A binder for this site on a Sphingomonadales urease faced a mixed chemical problem. The target's helices present aliphatic and aromatic side chains close to charged glutamates, while the adjoining loops expose an arginine and polar backbone groups. Covering such a surface means shielding its nonpolar parts from water without leaving buried polar groups unpaired.

Target sequence: MILTALLLMQASAQAAQPQVDCENAMTQMDMNICAGREYQAADRELNAVWKKASQRAKSVDKDVGDGTQHRELLAAQRAWLTFRDAQCSFEANQYRGGSIMPLIRSTCLTALTEARTKQLREYLEFPG

Starting nanobody (VHH) sequence: ELQLVESGGGLVQAGGSLTVSCAASGFTLSDYFVGWSRQAPGKERELVAMILSEDRIDYADTVEGRFTISRDNAKNTLYLQMNSLKPEDTAMYYCVAVKLYKTEDISGKEQYWGQGTQVTVSG

Predicted complex (target, then binder):
Amino acid sequence: MILTALLLMQASAQAAQPQVDCENAMTQMDMNICAGREYQAADRELNAVWKKASQRAKSVDKDVGDGTQHRELLAAQRAWLTFRDAQCSFEANQYRGGSIMPLIRSTCLTALTEARTKQLREYLEFPG
Amino acid sequence: ELQLVESGGGLVQAGGSLTVSCAASGFTLSDYFVGWSRQAPGKERELVAMILSEDRIDYADTVEGRFTISRDNAKNTLYLQMNSLKPEDTAMYYCVAVKLYKTEDISGKEQYWGQGTQVTVSG
């Protein structure tokens, strides 16, 4: 059965995804995989910059003697995360039924994540 | 003014054929992923067909083998040839064009939808 063969292939390759040359992505599946990798890289960079921004906000709060800056930064980050995921699901679902959905979602996630990383870097560059 | 305008919809008997078209103005369709979506009464919008890259066309399972998407770049027009029509194909049919950008746009894409053309399949 096609479904059974698919499950066996996934189980056999659990440790490895299909190897895709993103310089030469030719199929929709390859484009989806490559866009997903771009998002994962953007998400890793955001998390690295977030760690620095969070640590800085905590340091400022320690010097001032309250927890306001870190608390407000964390609240903004949580609201932004909720927005990012909801917005990109909304955009992708306009293409429901098509194999392009993951590409649209990943492209949206990358764009919003990179924009947020830039905002956090600006916070780190110009302390208040 | 950037527009997609669909035309060619109408009433067709089950088993019949119909072609809908989508004329683009204000931008060049060949720069975009272009396709057709549809929305039947009481249902959510679903993608029907899309031209994704040089040689890649994506069809919904429910229309594969019956529908053919094509593009005439000289006329800046997208087509959907629908054969062997069924009552289930009754829907408003929308043209869509989307271009994806790396990182320079907060949304990561530029997207246009037409206002739709009604296809009604009787019988």
């Amino acid at each position: 059965m096609i479904l059974t063969a698919l499950l066996l292939m996934q189980a056999s390759a659990q440790a490895a995804q299909p190897q895709v040359d993103c310089e030469n992505a030719m199929t929709q599946m390859d484009m989806n995989i490559c866009a997903g990798r771009e998002y994962q890289a953007a998400d890793r960079e955001l998390n690295a910059v977030w760690k620095k921004a969070s640590q800085r906000a905590k340091s400022v709060d320690k010097d001032v003697g309250d927890g306001t800056q870190h608390r407000e930064l964390l609240a903004a980050q949580r609201a932004w995360l909720t927005f990012r995921d909801a917005q990109c699901s909304f955009e992708a679902n306009q293409y429901r039924g098509g194999s392009i959905m993951p590409l649209i979602r990943s492209t949206c996630l990358t764009a919003l994540t990179e924009a947020r990383t830039k905002q956090l870097r600006e916070y780190l560059e110009f302390p208040g | 003014e950037l527009q997609l305008v669909e035309s060619g919809g109408g009433l067709v008997q089950a088993g019949g054929s119909l072609t809908v078209s989508c004329a683009a103005s204000g931008f060049t369709l060949s720069d975009y992923f272009v396709g057709w979506s549809r929305q039947a009464p009481g249902k959510e919008r679903e993608l029907v067909a899309m031209i994704l890259s040089e040689d890649r066309i994506d069809y919904a399972d429910t229309v594969e083998g019956r529908f053919t998407i094509s593009r005439d770049n000289a006329k800046n027009t997208l087509y959907l040839q629908m054969n062997s029509l069924k009552p289930e194909d009754t829907a408003m049919y929308y043209c869509v064009a989307v271009k994806l950008y790396k990182t320079e746009d907060i949304s990561g894409k530029e997207q246009y939808w037409g206002q739709g053309t009604q296809v009604t399949v009787s019988g």

All structures and outcomes described here were computed, and none was measured. Residues are numbered sequentially along each chain, without an antibody numbering scheme. Each step was made on the baseline, meaning the best design up to that point, and was compared with it.

## Step 1: L52V/V98W

The paired replacement L52V/V98W came out behind the starting design in the prediction. Binder Leu52, in CDR2, had rested against target Gln28 and Ile100, and binder Val98, in CDR3, against target Tyr95. The variant could not be placed reliably, so its contacts were unknown. A shortened side chain at 52 or crowding at 98 could have been responsible, but the two were not separated.

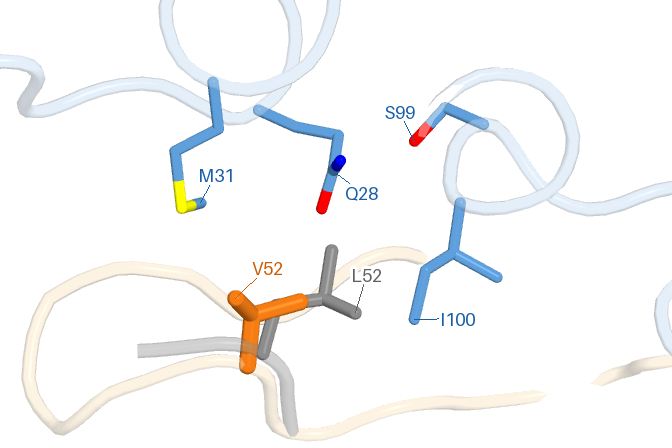
L52V overlaid on the earlier design's pose, with the old side chain in gray, the new one in orange, and target Gln28, Met31, Ser99 and Ile100 in blue. Throughout, dashed lines are the polar contacts of just the one model drawn; only those that persist from model to model count as bonds in the text.

## Step 2: V96W

V96W was expected to hurt binding. The compact Val96 of CDR3 had also packed against target Tyr95, and with tryptophan in its place no dependable complex emerged. The indole was probably too large for the space beside the tyrosine ring.

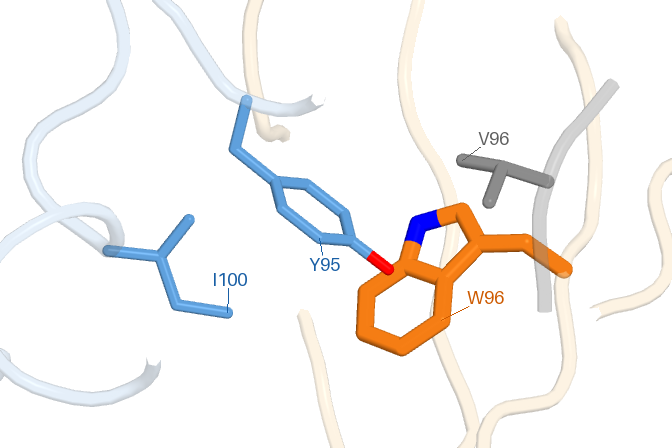
V96W beside target Tyr95 and Ile100.

## Step 3: T103K

The prediction put T103K behind the baseline. Binder Thr103, in CDR3, had lain against target Glu114. Lysine could in principle pair with that glutamate, but the variant's position on the target was uncertain and no such pairing could be established. A nearby opposite charge was apparently not enough to justify a long, flexible side chain.

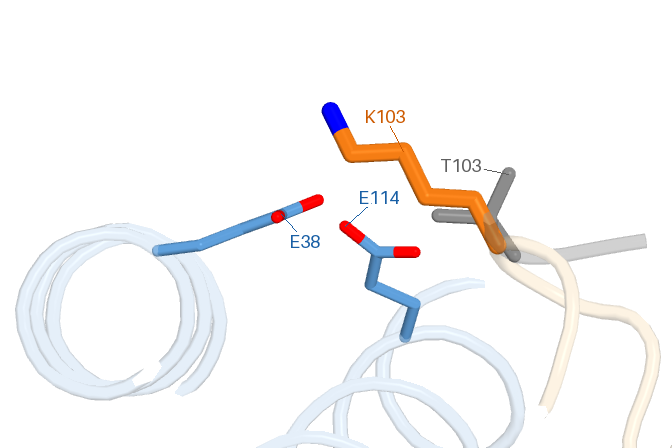
T103K with target Glu38 and Glu114.

## Step 4: M50Y/Q111L

M50Y/Q111L came out behind in the prediction. Met50 of CDR2 had contacted target Tyr95 and Ile100, while Gln111 of CDR3 had hydrogen-bonded to target Gln94 and Tyr95 and leaned on the latter. No trustworthy pose was obtained. Leucine cannot make glutamine's side-chain hydrogen bonds, and a rigid tyrosine may fit poorly where methionine can bend, so either replacement might have contributed.

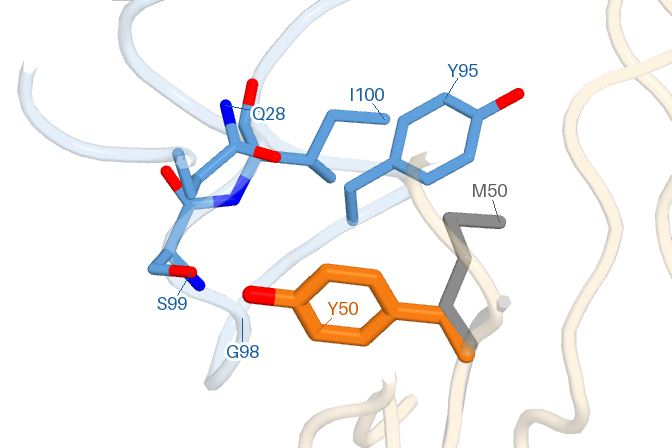
M50Y overlaid on the earlier design's pose, with target Gln28, Tyr95, Gly98, Ser99 and Ile100.

## Step 5: L100D

The CDR3 replacement L100D was expected to hurt. Binder Leu100 had covered a largely nonpolar helical patch formed by target Leu103, Ile104 and Thr107, whereas the aspartate variant had no well-defined placement. A likely reason was the cost of stripping water from a carboxylate at a patch with no compensating charge.

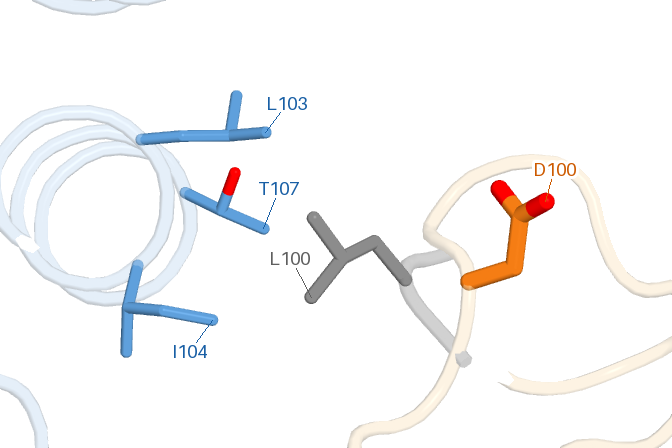
L100D superimposed on the earlier design's pose, near target Leu103, Ile104 and Thr107.

## Step 6: D58L

With D58L, the design fell behind in the prediction. Asp58 of CDR2 had hydrogen-bonded to the side chain and backbone of target Ser99. The modelled complex was too uncertain to assign new contacts, but leucine's side chain cannot accept hydrogen bonds, which suggested that a polar attachment to this target loop mattered.

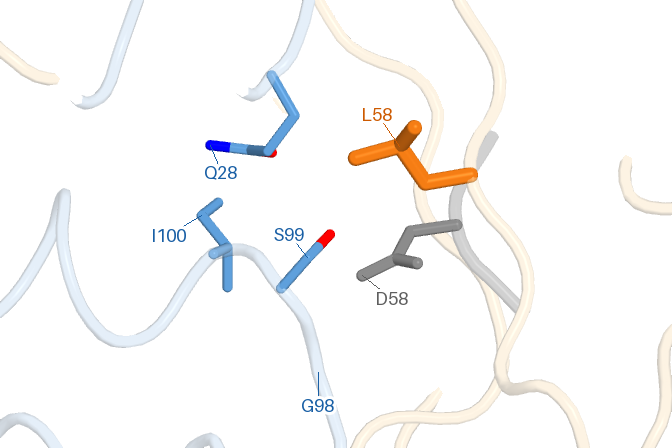
D58L with target Gln28, Gly98, Ser99 and Ile100.

## Step 7: S107N

S107N came out about level in the prediction, and the starting design remained the baseline. Ser107 of CDR3 had only grazed target Glu91 and Ala111, and asparagine merely brushed Ala111. One loosely engaged polar residue had been exchanged for another.

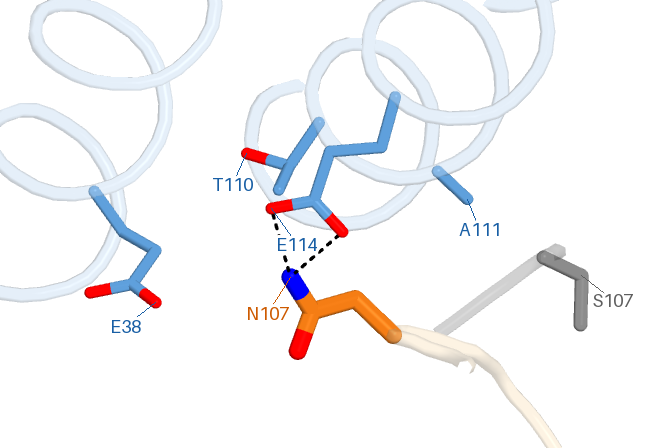
S107N with target Glu38, Thr110, Ala111 and Glu114, the old binder overlaid on the new pose.

## Step 8: R56S/S107H

R56S/S107H came out ahead in the prediction, and both replacements were carried forward. Binder position 56, in CDR2, stayed peripheral: arginine had skimmed target Met26 and Thr27, and serine skimmed Gln28. Binder His107, unlike the serine before it, settled against target Thr110, Ala111 and Glu114 and hydrogen-bonded to Glu114. Binder Lys109 also gained packing against target Ile104.

An imidazole offers both a flat face and polar nitrogens, which plausibly suited a helix bearing small side chains beside a carboxylate. The contacts pointed toward histidine, although this step alone could not divide the credit.

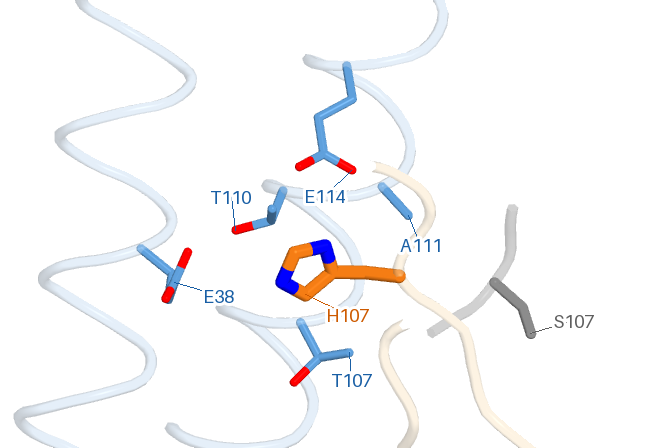
S107H with target Glu38, Thr107, Thr110, Ala111 and Glu114, the old binder overlaid on the new pose.

## Step 9: G108W

G108W was expected to hurt relative to the new baseline. Gly108 of CDR3 had lightly touched target Thr107. Tryptophan found no consistent partner, and binder Leu100 lost its contact with target Ile104. The added bulk, or the loss of glycine's backbone freedom, may have disturbed the loop.

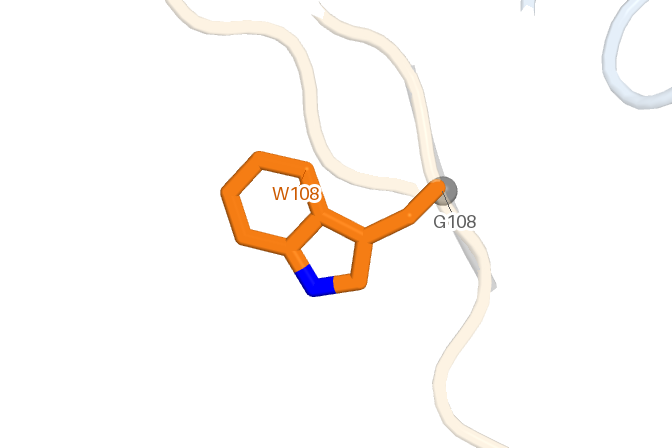
G108W, with no target residue near enough to be drawn.

## Step 10: V98Q/H107T

The double CDR3 replacement V98Q/H107T came out far behind in the prediction and yielded no credible pose. It put a polar amide where binder Val98 had met target Tyr95, and removed the histidine that had engaged target Thr110, Ala111 and Glu114. Disrupting both regions at once might explain the large setback, but the share of each was unresolved.

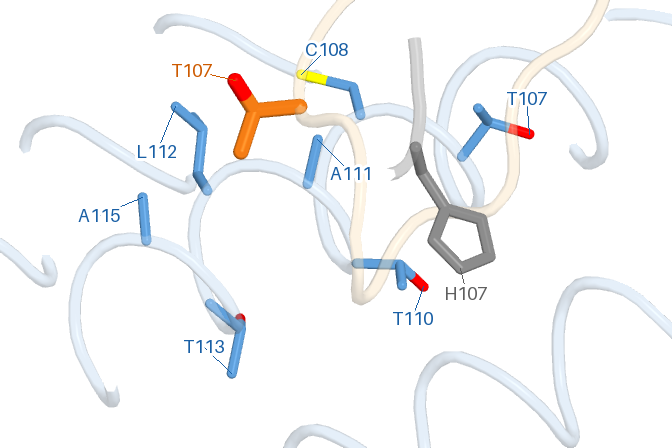
H107T overlaid on the earlier design's pose, with target residues including Thr107, Thr110, Ala111 and Ala115.

## Step 11: D105T

D105T was expected to make little difference and was not retained. At this CDR3 position, aspartate and threonine alike made only glancing contact with target Glu114. Removing a negative charge near the glutamate brought no evident benefit, perhaps because water screened the charges.

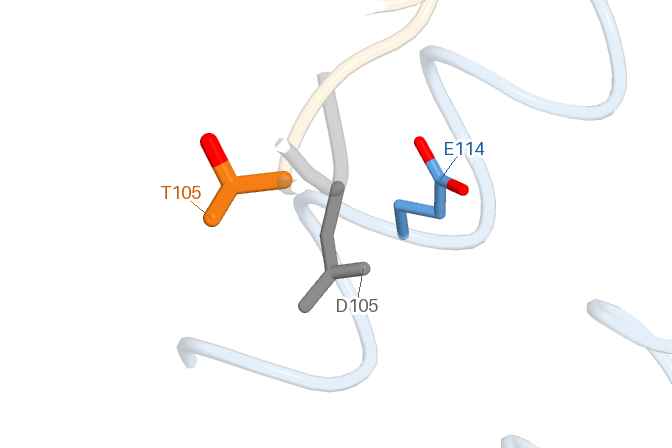
D105T near target Glu114.

## Step 12: I106G

I106G was expected to help and became part of the baseline. Neither isoleucine nor glycine at this CDR3 position did more than graze target Glu114, so the local contacts did not explain the gain. Elsewhere, binder Ser53 acquired a hydrogen bond to the backbone of target Met26. A flexible residue next to binder His107 may have let the nanobody seat itself differently.

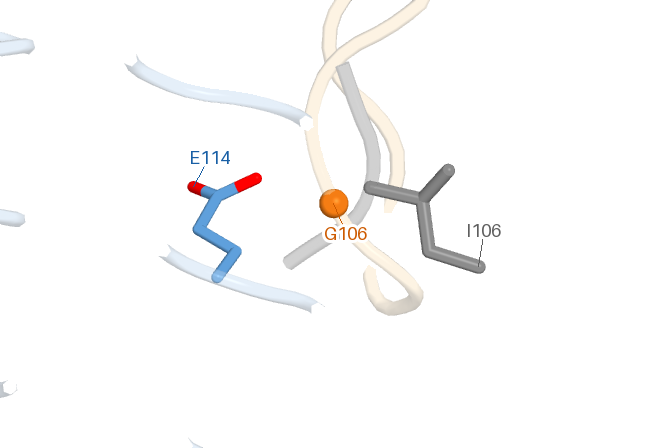
I106G near target Glu114.

## Step 13: L52N

L52N moved the design ahead in the prediction and was kept. In the preceding baseline, binder Leu52 had packed against target Gln28. Asparagine instead hydrogen-bonded to the backbone of target Met26 and lay against Met31, which binder Glu54 now contacted too. A small amide seemed well matched to a loop with accessible backbone groups.

The gain came despite losses. Binder Leu47 no longer packed against target Tyr95, and binder Ser53 and Asp58 gave up their hydrogen bonds to the backbones of target Met26 and Ser99, respectively.

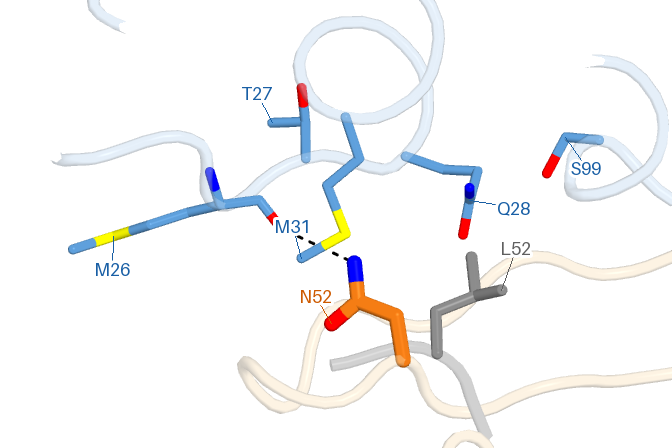
L52N with target Met26, Thr27, Gln28, Met31 and Ser99.

## Step 14: H107G

H107G came out behind in the prediction. Binder His107 had covered target Thr110, Ala111 and Glu114, and by this stage hydrogen-bonded to Glu114 through its backbone as well as its side chain. Glycine retained only a faint contact with Ala111. A new salt bridge from binder Asp105 to target Lys118 and renewed packing of binder Gln111 against target Tyr95 did not compensate. This single replacement supported a contribution from histidine itself.

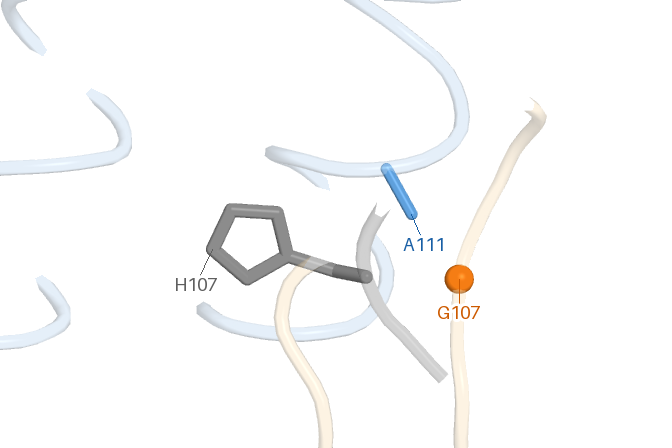
H107G with target Ala111, the old binder overlaid on the new pose.

## Step 15: H107V

H107V was also expected to hurt. Valine packed against target Thr107, Thr110 and Ala111, but lacked histidine's packing and hydrogen bonds with Glu114. Occupying the helix surface therefore appeared insufficient without engaging the glutamate. Polarity alone seemed insufficient too, since serine and asparagine had not formed those bonds in earlier designs.

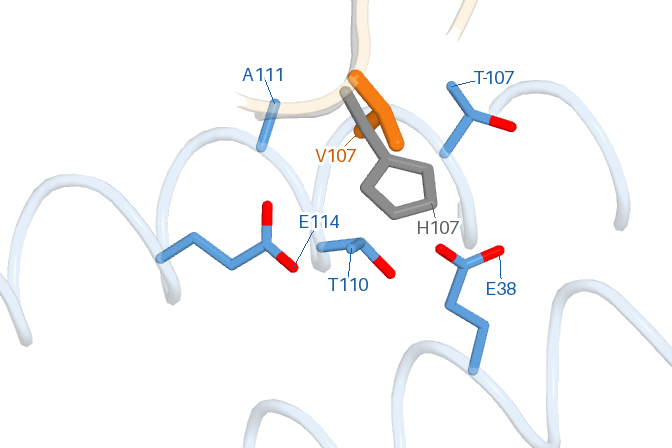
H107V with target Glu38, Thr107, Thr110, Ala111 and Glu114.

## Step 16: N52W

The prediction placed N52W behind the baseline. Tryptophan spread across target Gln28, Met31, Ser99, Ile100 and Leu103 and hydrogen-bonded to Gln28, while binder Asp58 regained its bond to the backbone of target Ser99. However, asparagine's bond to the target Met26 backbone disappeared, as did the packing of binder Glu54 against target Met26 and Met31. The large ring may have held CDR2 away from those methionines, at a cost that broader contact did not repay.

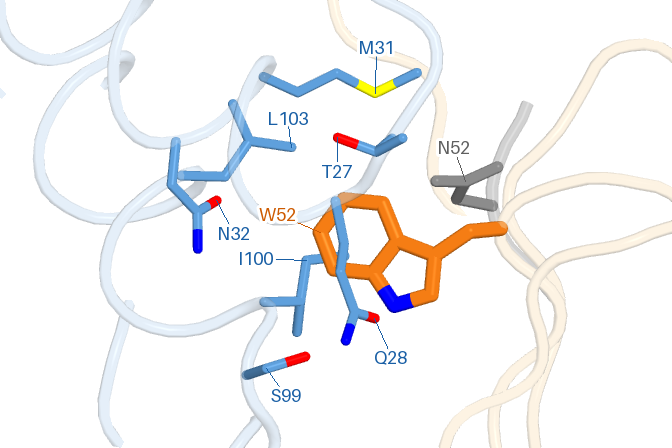
N52W with target residues including Gln28, Met31, Ser99, Ile100 and Leu103.

## Step 17: G106M

G106M was expected to hurt, so glycine stayed. Both residues made only marginal contact with target Glu114, leaving no direct explanation. Because glycine had also outranked isoleucine here, the preference plausibly reflected loop conformation or a lack of room.

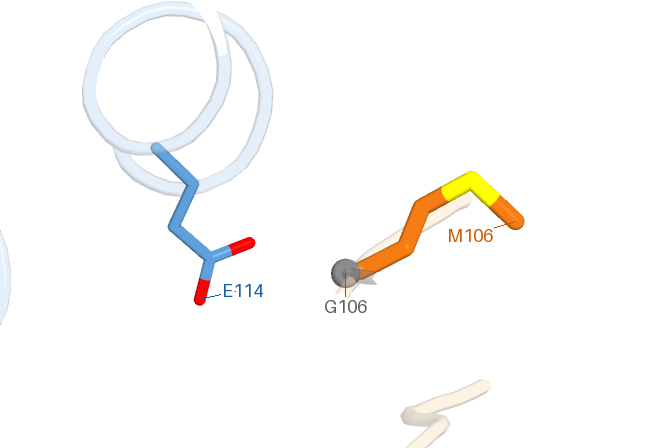
G106M near target Glu114.

## The resulting design and the target's preferences

The best design overall carried L52N/R56S/I106G/S107H. It came out far ahead of the starting design in the prediction, and its interface was modelled with confidence.

Final sequence: ELQLVESGGGLVQAGGSLTVSCAASGFTLSDYFVGWSRQAPGKERELVAMINSEDSIDYADTVEGRFTISRDNAKNTLYLQMNSLKPEDTAMYYCVAVKLYKTEDGHGKEQYWGQGTQVTVSG

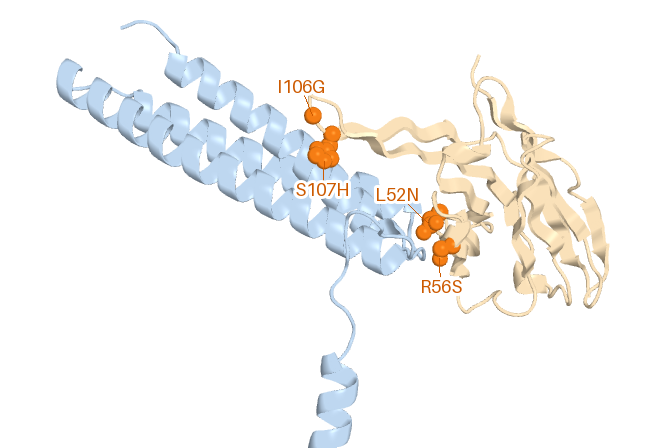
The whole final complex, with the target in pale blue, the binder in pale orange, and side chains that differ from the start as orange spheres.

The predictions favored a closely fitted nonpolar centre. Binder Met50, Val96, Val98 and framework Trp113 gathered around target Tyr95, with Met50 also reaching target Ile100. Phe33 of CDR1 covered target Met31, Ile100 and Leu103, and binder Leu100 met target Leu103.

Around this centre, the favored design supplied matched polar partners. Binder Glu44, Lys102 and Lys109 formed salt bridges with target Arg96, Glu38 and Glu91, respectively, and binder Leu47 paired backbone to backbone with target Arg96, although none of these positions was varied. Binder Gln111 hydrogen-bonded to target Gln94 and Tyr95. Single replacements supported asparagine at binder position 52 for the target Met26 backbone, aspartate at 58 for target Ser99, and histidine at 107 for target Glu114 and the adjacent helix surface, with glycine preferred at both 106 and 108.

The predictions argued against tryptophan at binder positions 52, 96 and 108, large nonpolar residues at 106, aspartate at 100 and lysine at 103. They also disfavored giving up hydrogen bonding at 58 or 107. Overall, they favored keeping the central hydrophobic side chains and surrounding them with polar groups able to reach specific partners on the target.